The target was the iron-sulfur cluster repair protein DnrN from Pseudomonadota.

Target sequence: MTDFSVWEAAPFGATVDHILQRYHNVHRAQFEELVPLAQKVAQVHADTFPAEIAGLLADMRDELLMHMMKEERMLFPMINQGVGRGAAMPISVMMHEHEEHDRAIARLKELTGNFHAPEGACGSWTRLYALAKEMADDLNDHIHLENDILFARVLDS

Starting minibinder sequence: SDEREREIRRLLGLEDEAEPIFLPLVRELRDARQAGDRERAERTIRALVRVFRAFDRLLRASFALR

Computed backbone of the complex, before any changes:
């Protein structure tokens, strides 16, 4: 269980730096491996592997990269300059996109049977599901820190 | 894969092409706040929000194309 209590009163800059290092950079590395791995597993196991997974992961990667770009290049610099509620519109856009990320995670869980590879699955299939679970758990924590702590505090500031 | 990755990097590079707009506004906000110039800071915040909205619309339009 991730402990978020330190971020409830931390400086916004420290919270932003943590999000960048612990979540944004990690997601880039996760999806860099996930998408080609999913494509490989889908090809090798075309008859048994759920066909929608590779496309879903590629779409998630694209959407998350665009999402993080807006945060990194525009919203986080605004937050670091102390804009407070002046950032309400960009924050609402990010929070709406987080809802889309939540739905994508739910669909991924549905397709993978909650990340349970079938009995006898090859090493690549097993690794794919383990890595996808790690990414989904990290993304849930990432969204919580942004929505419920950072953005809430910015809007109350 | 490689082609899609290059396209994503191209789309992400759209911010770099808009850098002459974003960077000066971020610097302007910093300068206005350091000077305690509230009116200047508020104008700059509104400009940053407009740029954010425009870029978001551009990205959404690019994604909607199939």
């Amino acid at each position: 269980m991730t402990d978020f209590s330190v971020w409830e009163a931390a400086p916004f800059g420290a919270t932003v730096d943590h999000i960048l290092q612990r979540y944004h950079n990690v997601h880039r590395a996760q999806f860099e491996e996930l998408v080609p791995l999913a494509q490989k597993v889908a090809q090798v196991h075309a008859d048994t592997f759920p066909a929608e997974i590779a496309g879903l992961l590629a779409d998630m990667r694209d959407e998350l990269l665009m999402h993080m770009m807006k945060e990194e290049r525009m919203l986080f610099p605004m937050i670091n300059q102390g804009v407070g509620r002046g950032a309400a519109m960009p924050i609402s856009v990010m929070m709406h996109e987080h809802e889309e990320h939540d739905r994508a995670i739910a669909r991924l869980k549905e397709l993978t049977g909650n990340f349970h590879a079938p009995e006898g699955a090859c090493g690549s299939w097993t690794r794919l599901y383990a890595l996808a679970k790690e990414m989904a758990d990290d993304l849930n924590d990432h969204i919580h820190l942004e929505n419920d702590i950072l953005f809430a505090r910015v809007l109350d500031s | 894969s490689d082609e899609r990755e290059r396209e994503i990097r191209r789309l992400l590079g759209l911010e770099d092409e808009a850098e002459p707009i974003f960077l000066p506004l971020v610097r302007e906000l910093r300068d206005a706040r350091q000077a305690g110039d509230r009116e200047r800071a508020e104008r700059t915040i509104r400009a940053l929000v407009r740029v954010f909205r425009a870029f978001d619309r551009l990205l959404r339009a690019s994604f909607a194309l199939r």

All structures and binding effects described here were predicted, and none was measured.

## Variant 1: E42→R

The binder replacement E42→R moved predicted binding in neither direction relative to the template, meaning the best design so far. Neither side chain at this helix 2 position held a contact with the target, which probably explained why a charge reversal was tolerated. The starting design remained the template.

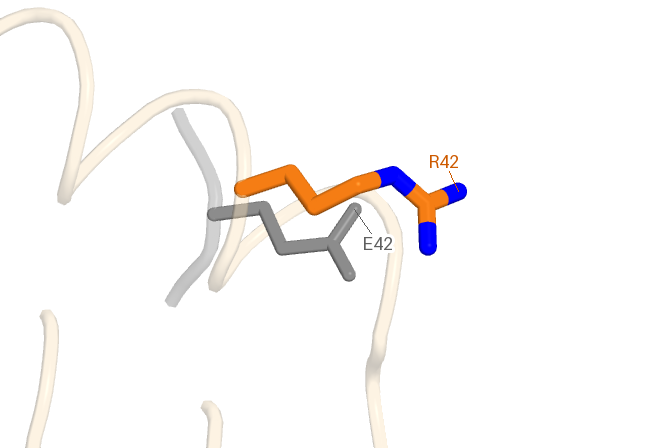
E42→R, with the old side chain gray and the new one orange; target residues, blue in these close-ups, were too distant to draw here. Dashes in these pictures mark polar contacts in a single prediction; the text goes by what most predictions agree on, which may be fewer bonds.

## Variant 2: F52→Y

Modelled with the target, the F52→Y variant seemed a weaker binder. On helix 2, F52 lay against target K70, M74, M89, P90 and V93. Tyrosine kept these neighbors, but the binder shifted. Its added hydroxyl was probably ill suited to such largely nonpolar surroundings.

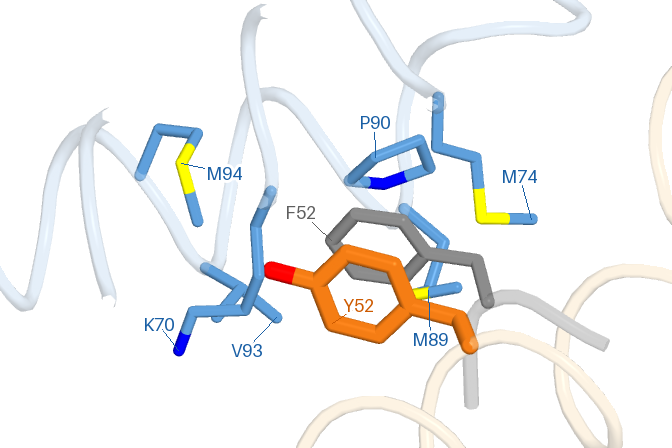
F52→Y among target K70, M74, M89, P90 and V93.

## Variant 3: D56→R

Checked in silico, D56→R looked like a large downgrade. The helix 2 aspartate had formed a salt bridge with target K70, despite lying near the like-charged target E97. The variant could not be placed reliably, leaving its contacts unknown, but arginine plausibly turned attraction to the lysine into repulsion.

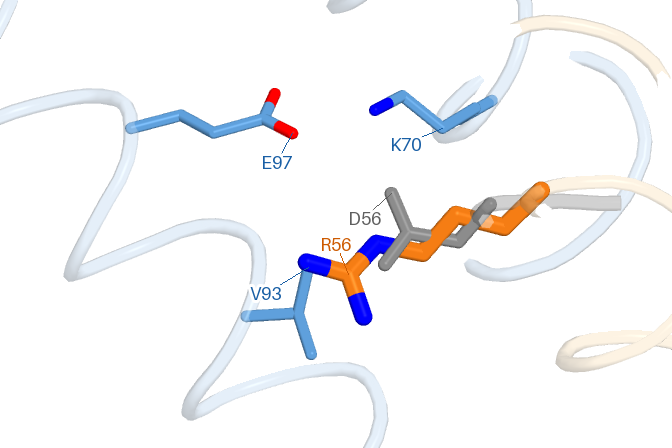
D56→R with target K70, V93 and E97.

## Variant 4: S1→T

With S1→T, the binder was predicted to bind about as strongly as the template. The N-terminal serine had only grazed target Q39, and threonine made no lasting contact, so little appeared to be at stake.

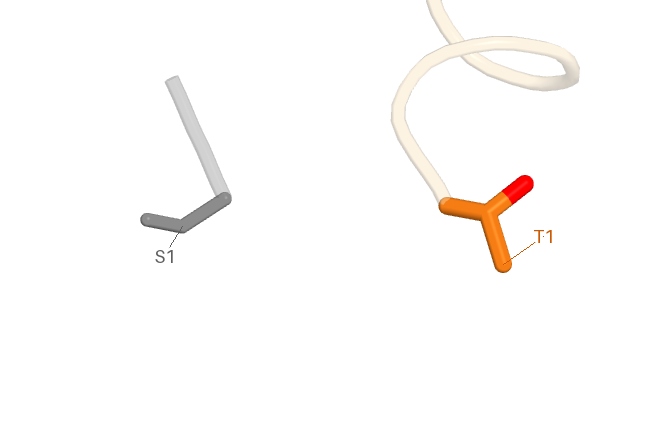
S1→T, with the old binder superimposed on the new pose.

## Variant 5: L11→F, E15→T, R30→H

Together, L11→F, E15→T and R30→H on helix 1 sent predicted binding sharply downward. L11 had rested on target M66, whereas phenylalanine only brushed target M69. T15 still touched target M69 but lost the salt bridge to target R73, which paired with binder E19 instead. H30 hydrogen-bonded to target Q81, where arginine had packed. The new polar contacts apparently failed to offset the losses, although no single replacement could be blamed.

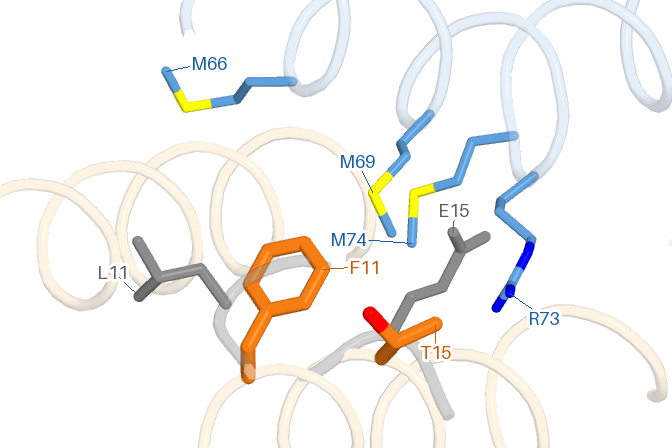
E15→T and L11→F with target M66, M69, R73 and M74.

## Variant 6: D16→T

In the modelled complex, the D16→T variant seemed no different as a binder. On helix 1, D16 had made only glancing contact with target R73, and threonine found no stable partner. In this template there was apparently little to lose.

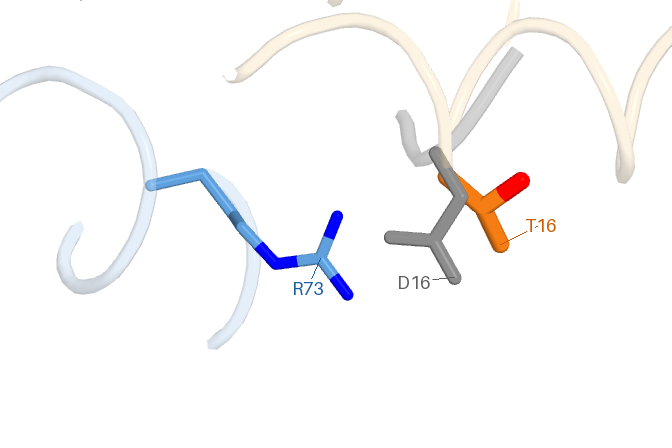
D16→T beside target R73.

## Variant 7: R4→Q, F52→M, R53→K

A computational check of R4→Q, F52→M and R53→K suggested a large downgrade. On helix 1, Q4 gave up salt bridges to target D59 and D62. On helix 2, M52 retained only target M74 and V93 from the ring's broad footprint, and K53 lost touch with target M89. The binder also shifted. Each replacement removed contacts, so any of them could have contributed.

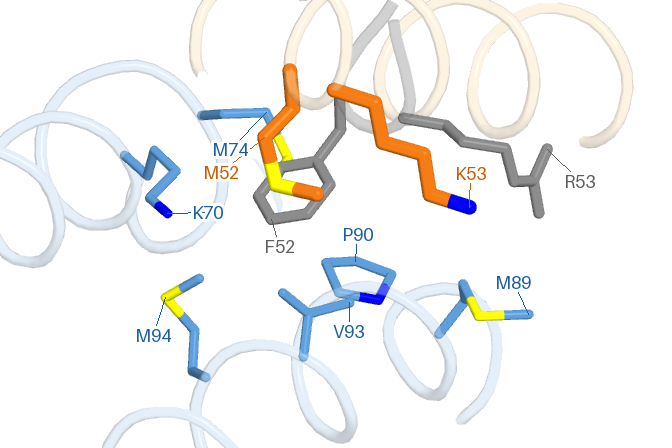
F52→M and R53→K with target K70, M74, M89, P90 and V93.

## Variant 8: R33→K, I45→E, R53→F

The binder carrying R33→K, I45→E and R53→F was predicted to bind more strongly than the template. On helix 1, R33 had packed against target Q81 and hydrogen-bonded to its backbone, whereas K33 lay on target V83. On helix 2, I45 had touched target V83 and G86, while E45 merely skimmed target R85 and G86. F53 kept arginine's contact with target M89 and added target V93.

The binder shifted, bringing its V26 onto target M78, its L29 onto target V83 and its R30 into a hydrogen bond with target Q81. Better nonpolar packing was a plausible explanation, but the replacements were not tested separately. This variant became the template.

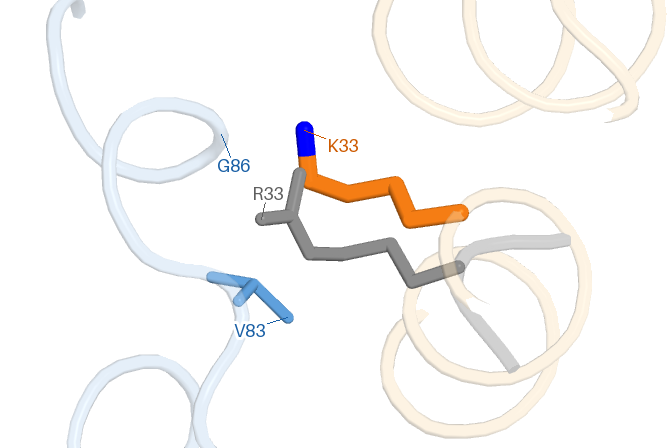
R33→K near target V83 and G86, with the old binder superimposed on the new pose.

## Variant 9: L29→I, E45→L, F63→Y

For L29→I, E45→L and F63→Y, the direction of predicted binding was downward. I29 kept leucine's contact with target V83, and L45 restored packing against target V83 and G86. Near the end of helix 2, Y63 retained target D62 and M66 but lost target L65, while binder V49 lost target M89. A more hydrophobic residue 45 thus did not suffice to improve this combination.

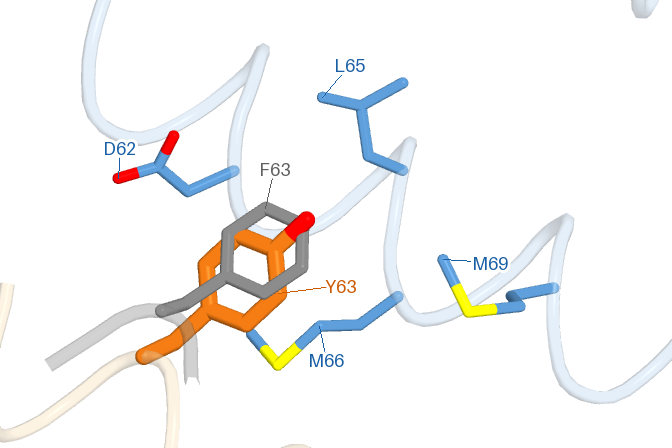
F63→Y with target D62, L65, M66 and M69.

## Variant 10: F22→Y

The F22→Y variant appeared a weaker binder when modelled with the target. On helix 1, F22 had nestled against target M74 and M78. Tyrosine touched target R73, M74 and P77 and hydrogen-bonded to the R73 backbone, but no longer reached M78. A polar group must shed water to enter an interface, and the new bond may not have repaid that cost and the lost methionine contact.

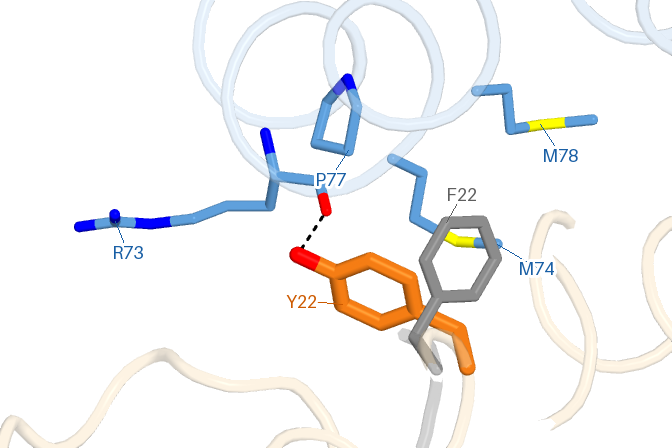
F22→Y with target R73, M74, P77 and M78.

## Variant 11: F52→Q, L59→Y, R60→N

In silico, F52→Q, L59→Y and R60→N amounted to a large downgrade. On helix 2, F52 had covered target K70, M74, P90 and V93, L59 had lain against target M66, M69 and K70, and R60 had formed a salt bridge with target E63. No dependable arrangement emerged for the variant, so disruption of this surface could only be inferred.

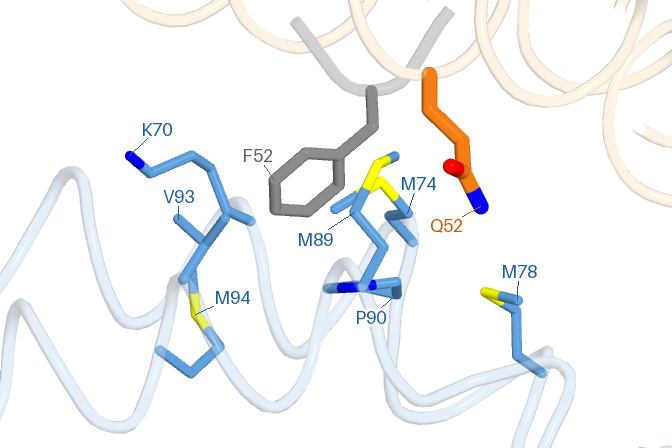
F52→Q with target K70, M74, P90, V93 and their neighbors.

## Variant 12: K33→W, F53→W, F63→R

With K33→W, F53→W and F63→R, the binder was expected to bind more weakly than the template. Binder residue 33 moved from target V83 to G86, and W53 touched the same target residues as phenylalanine, M89 and V93. R63 gained salt bridges with target D62 and E63 but, like Y63 earlier, lost target L65. This hinted that nonpolar packing mattered there, although both variants carried other replacements.

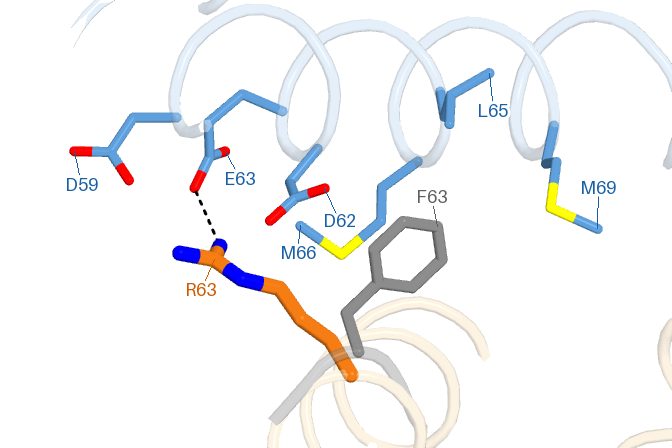
F63→R with target D62, E63, L65 and M66.

## Variant 13: V26→Q, L29→S, R66→K

Predicted binding went downward with V26→Q, L29→S and R66→K. On helix 1, Q26 hydrogen-bonded to target Q81 and the backbone of target P77, but lost valine's contact with target M78. The small S29 gave up target V83 and scarcely reached Q81. The binder's terminal residue 66 had no persistent contact in either form. Exchanging nonpolar side chains for polar ones on helix 1 was the likeliest cause.

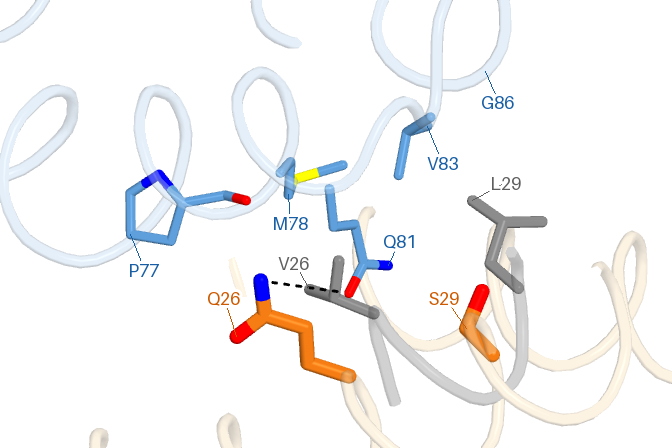
V26→Q and L29→S with target P77, M78, Q81 and V83.

## Variant 14: F22→H

Modelled in the complex, the F22→H variant seemed a weaker binder. Like tyrosine, histidine kept target M74, hydrogen-bonded to the backbone of target R73 and lost target M78. That two single replacements behaved alike strengthened the inference that these methionines preferred a nonpolar ring.

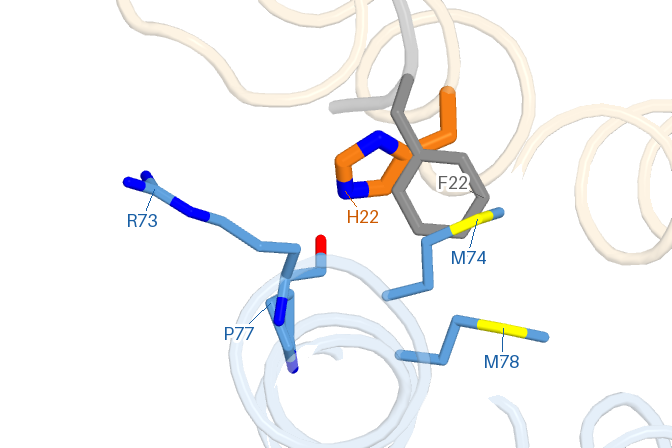
F22→H with target R73, M74, P77 and M78.

## Variant 15: F52→N

Checked computationally, F52→N looked like a large downgrade. The variant had no trustworthy placement from which to read contacts. A short polar amide presumably could not cover target K70, M74, P90 and V93 as the ring had. Together with the tyrosine variant, this suggested that both size and nonpolar character mattered.

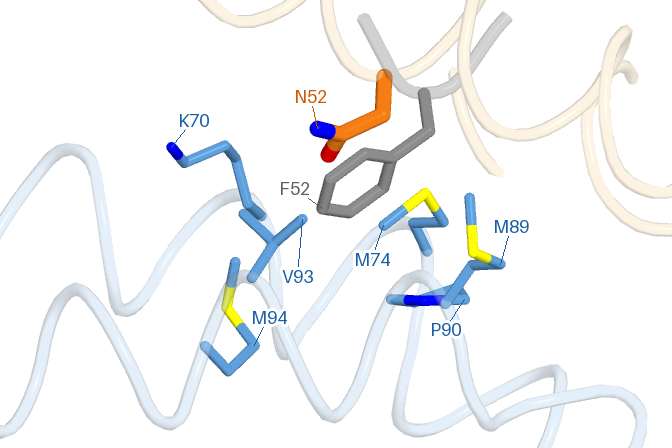
F52→N with target K70, M74, M89, P90 and V93.

## Variant 16: L12→E

The L12→E binder was predicted to bind far more strongly than the template. On helix 1, L12 had lost its contact with target M69 in variant 8, and glutamate made no lasting contact either. Elsewhere, binder D16 gained a salt bridge with target R73, and binder F63 reached target M69. Replacing an unused hydrophobic side chain may have helped the helices settle, but direct contacts did not explain the gain. This variant became the template.

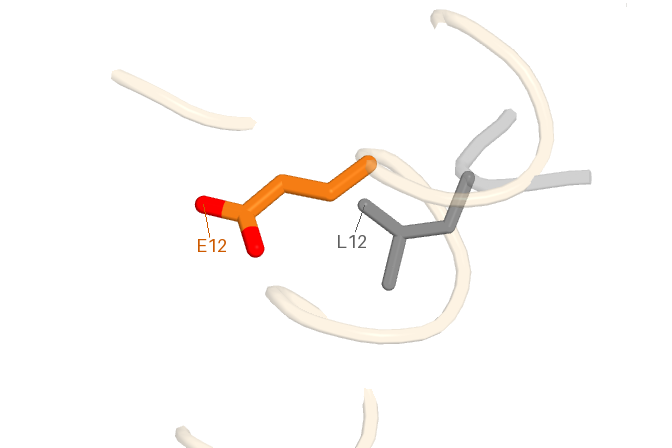
L12→E, with no target residue near enough to draw.

## Variant 17: R60→K

R60→K left predicted binding about level. On helix 2, arginine had formed salt bridges with target E63 and E97 and leaned on target M66, whereas lysine only grazed M66. The bridges may have been worth little, or their loss may have been offset by reduced repulsion from target K70. The template kept R60.

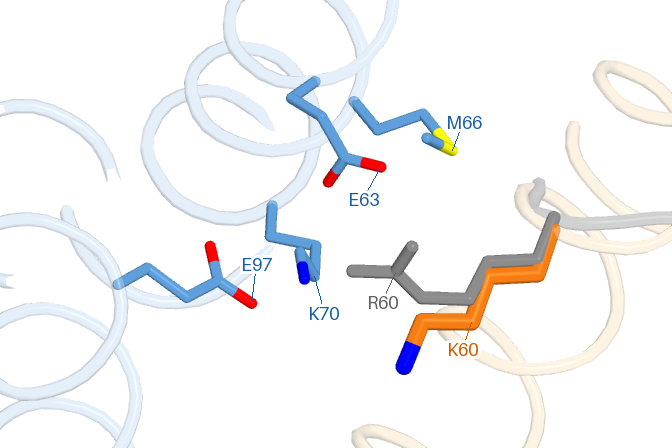
R60→K with target E63, M66, K70 and E97.

## Variant 18: L48→F

Modelled with the target, the L48→F variant seemed a much weaker binder. On helix 2, leucine had hardly reached target M78. Phenylalanine packed against it, but binder K33 lost target V83 and binder E45 lost target G86. The bulkier ring may have wedged the neighboring surfaces apart.

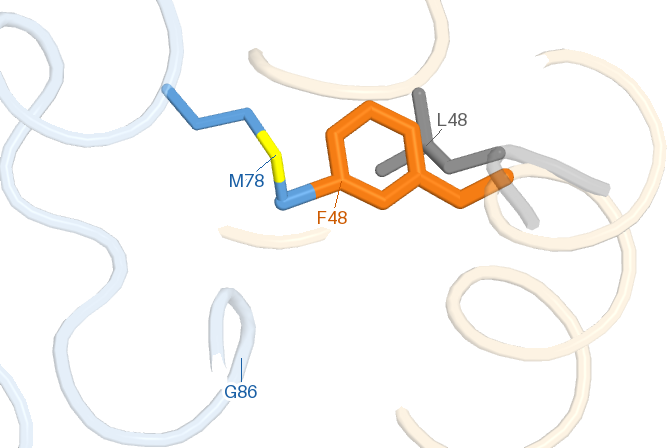
L48→F with target M78 and G86.

## Variant 19: K33→R, Q34→E, V49→A

In silico, K33→R, Q34→E and V49→A looked like an even trade. R33 kept target V83, hydrogen-bonded to its backbone and reached target G86, which binder E45 lost. Binder residue 34 had no consistent target partner before or after, and A49 still touched target M89, as valine had. Small gains and losses may have cancelled, and the template was retained.

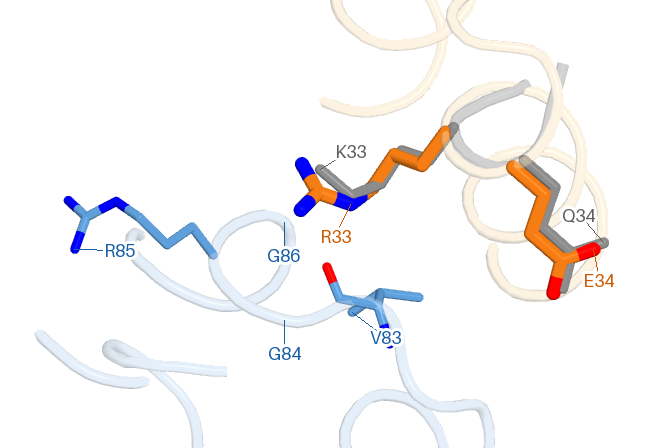
K33→R and Q34→E with target V83, G84, R85 and G86.

## What the predictions favored

The best design was variant 16, which carried L12→E, R33→K, I45→E and R53→F. It was predicted to bind far better than the starting design, and its interface was modelled with confidence.

Final sequence: SDEREREIRRLEGLEDEAEPIFLPLVRELRDAKQAGDRERAERTERALVRVFFAFDRLLRASFALR

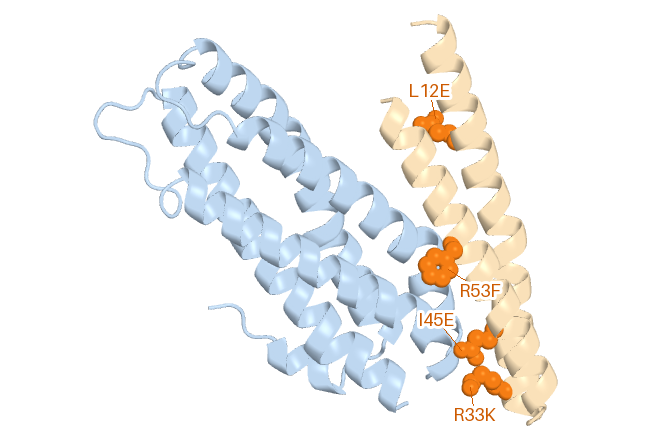
The final complex, with the target pale blue, the binder pale orange and side chains differing from the start as orange spheres.

The predictions favored nonpolar side chains across the target's methionine-rich surface. The clearest cases were binder F52, against target K70, M74, P90 and V93, and binder F22, against target M74 and M78. Binder V26, L29, F53, L59 and F63 extended this surface, although they were changed only in combinations, and binder F55 joined it but was never varied.

Among charged residues, the predictions favored aspartate over arginine at binder position 56, opposite target K70, and glutamate over leucine at position 12, outside direct contact. Binder D16 paired with target R73 in the final design, but its value in that setting was untested. Binder positions 1, 34, 42, 49 and 60 tolerated the replacements tried.

The changes to avoid were polar groups at binder positions 22 and 52, a positive charge at 56 and extra bulk at 48. In these models, a new hydrogen bond or salt bridge was no dependable substitute for well-fitted nonpolar packing.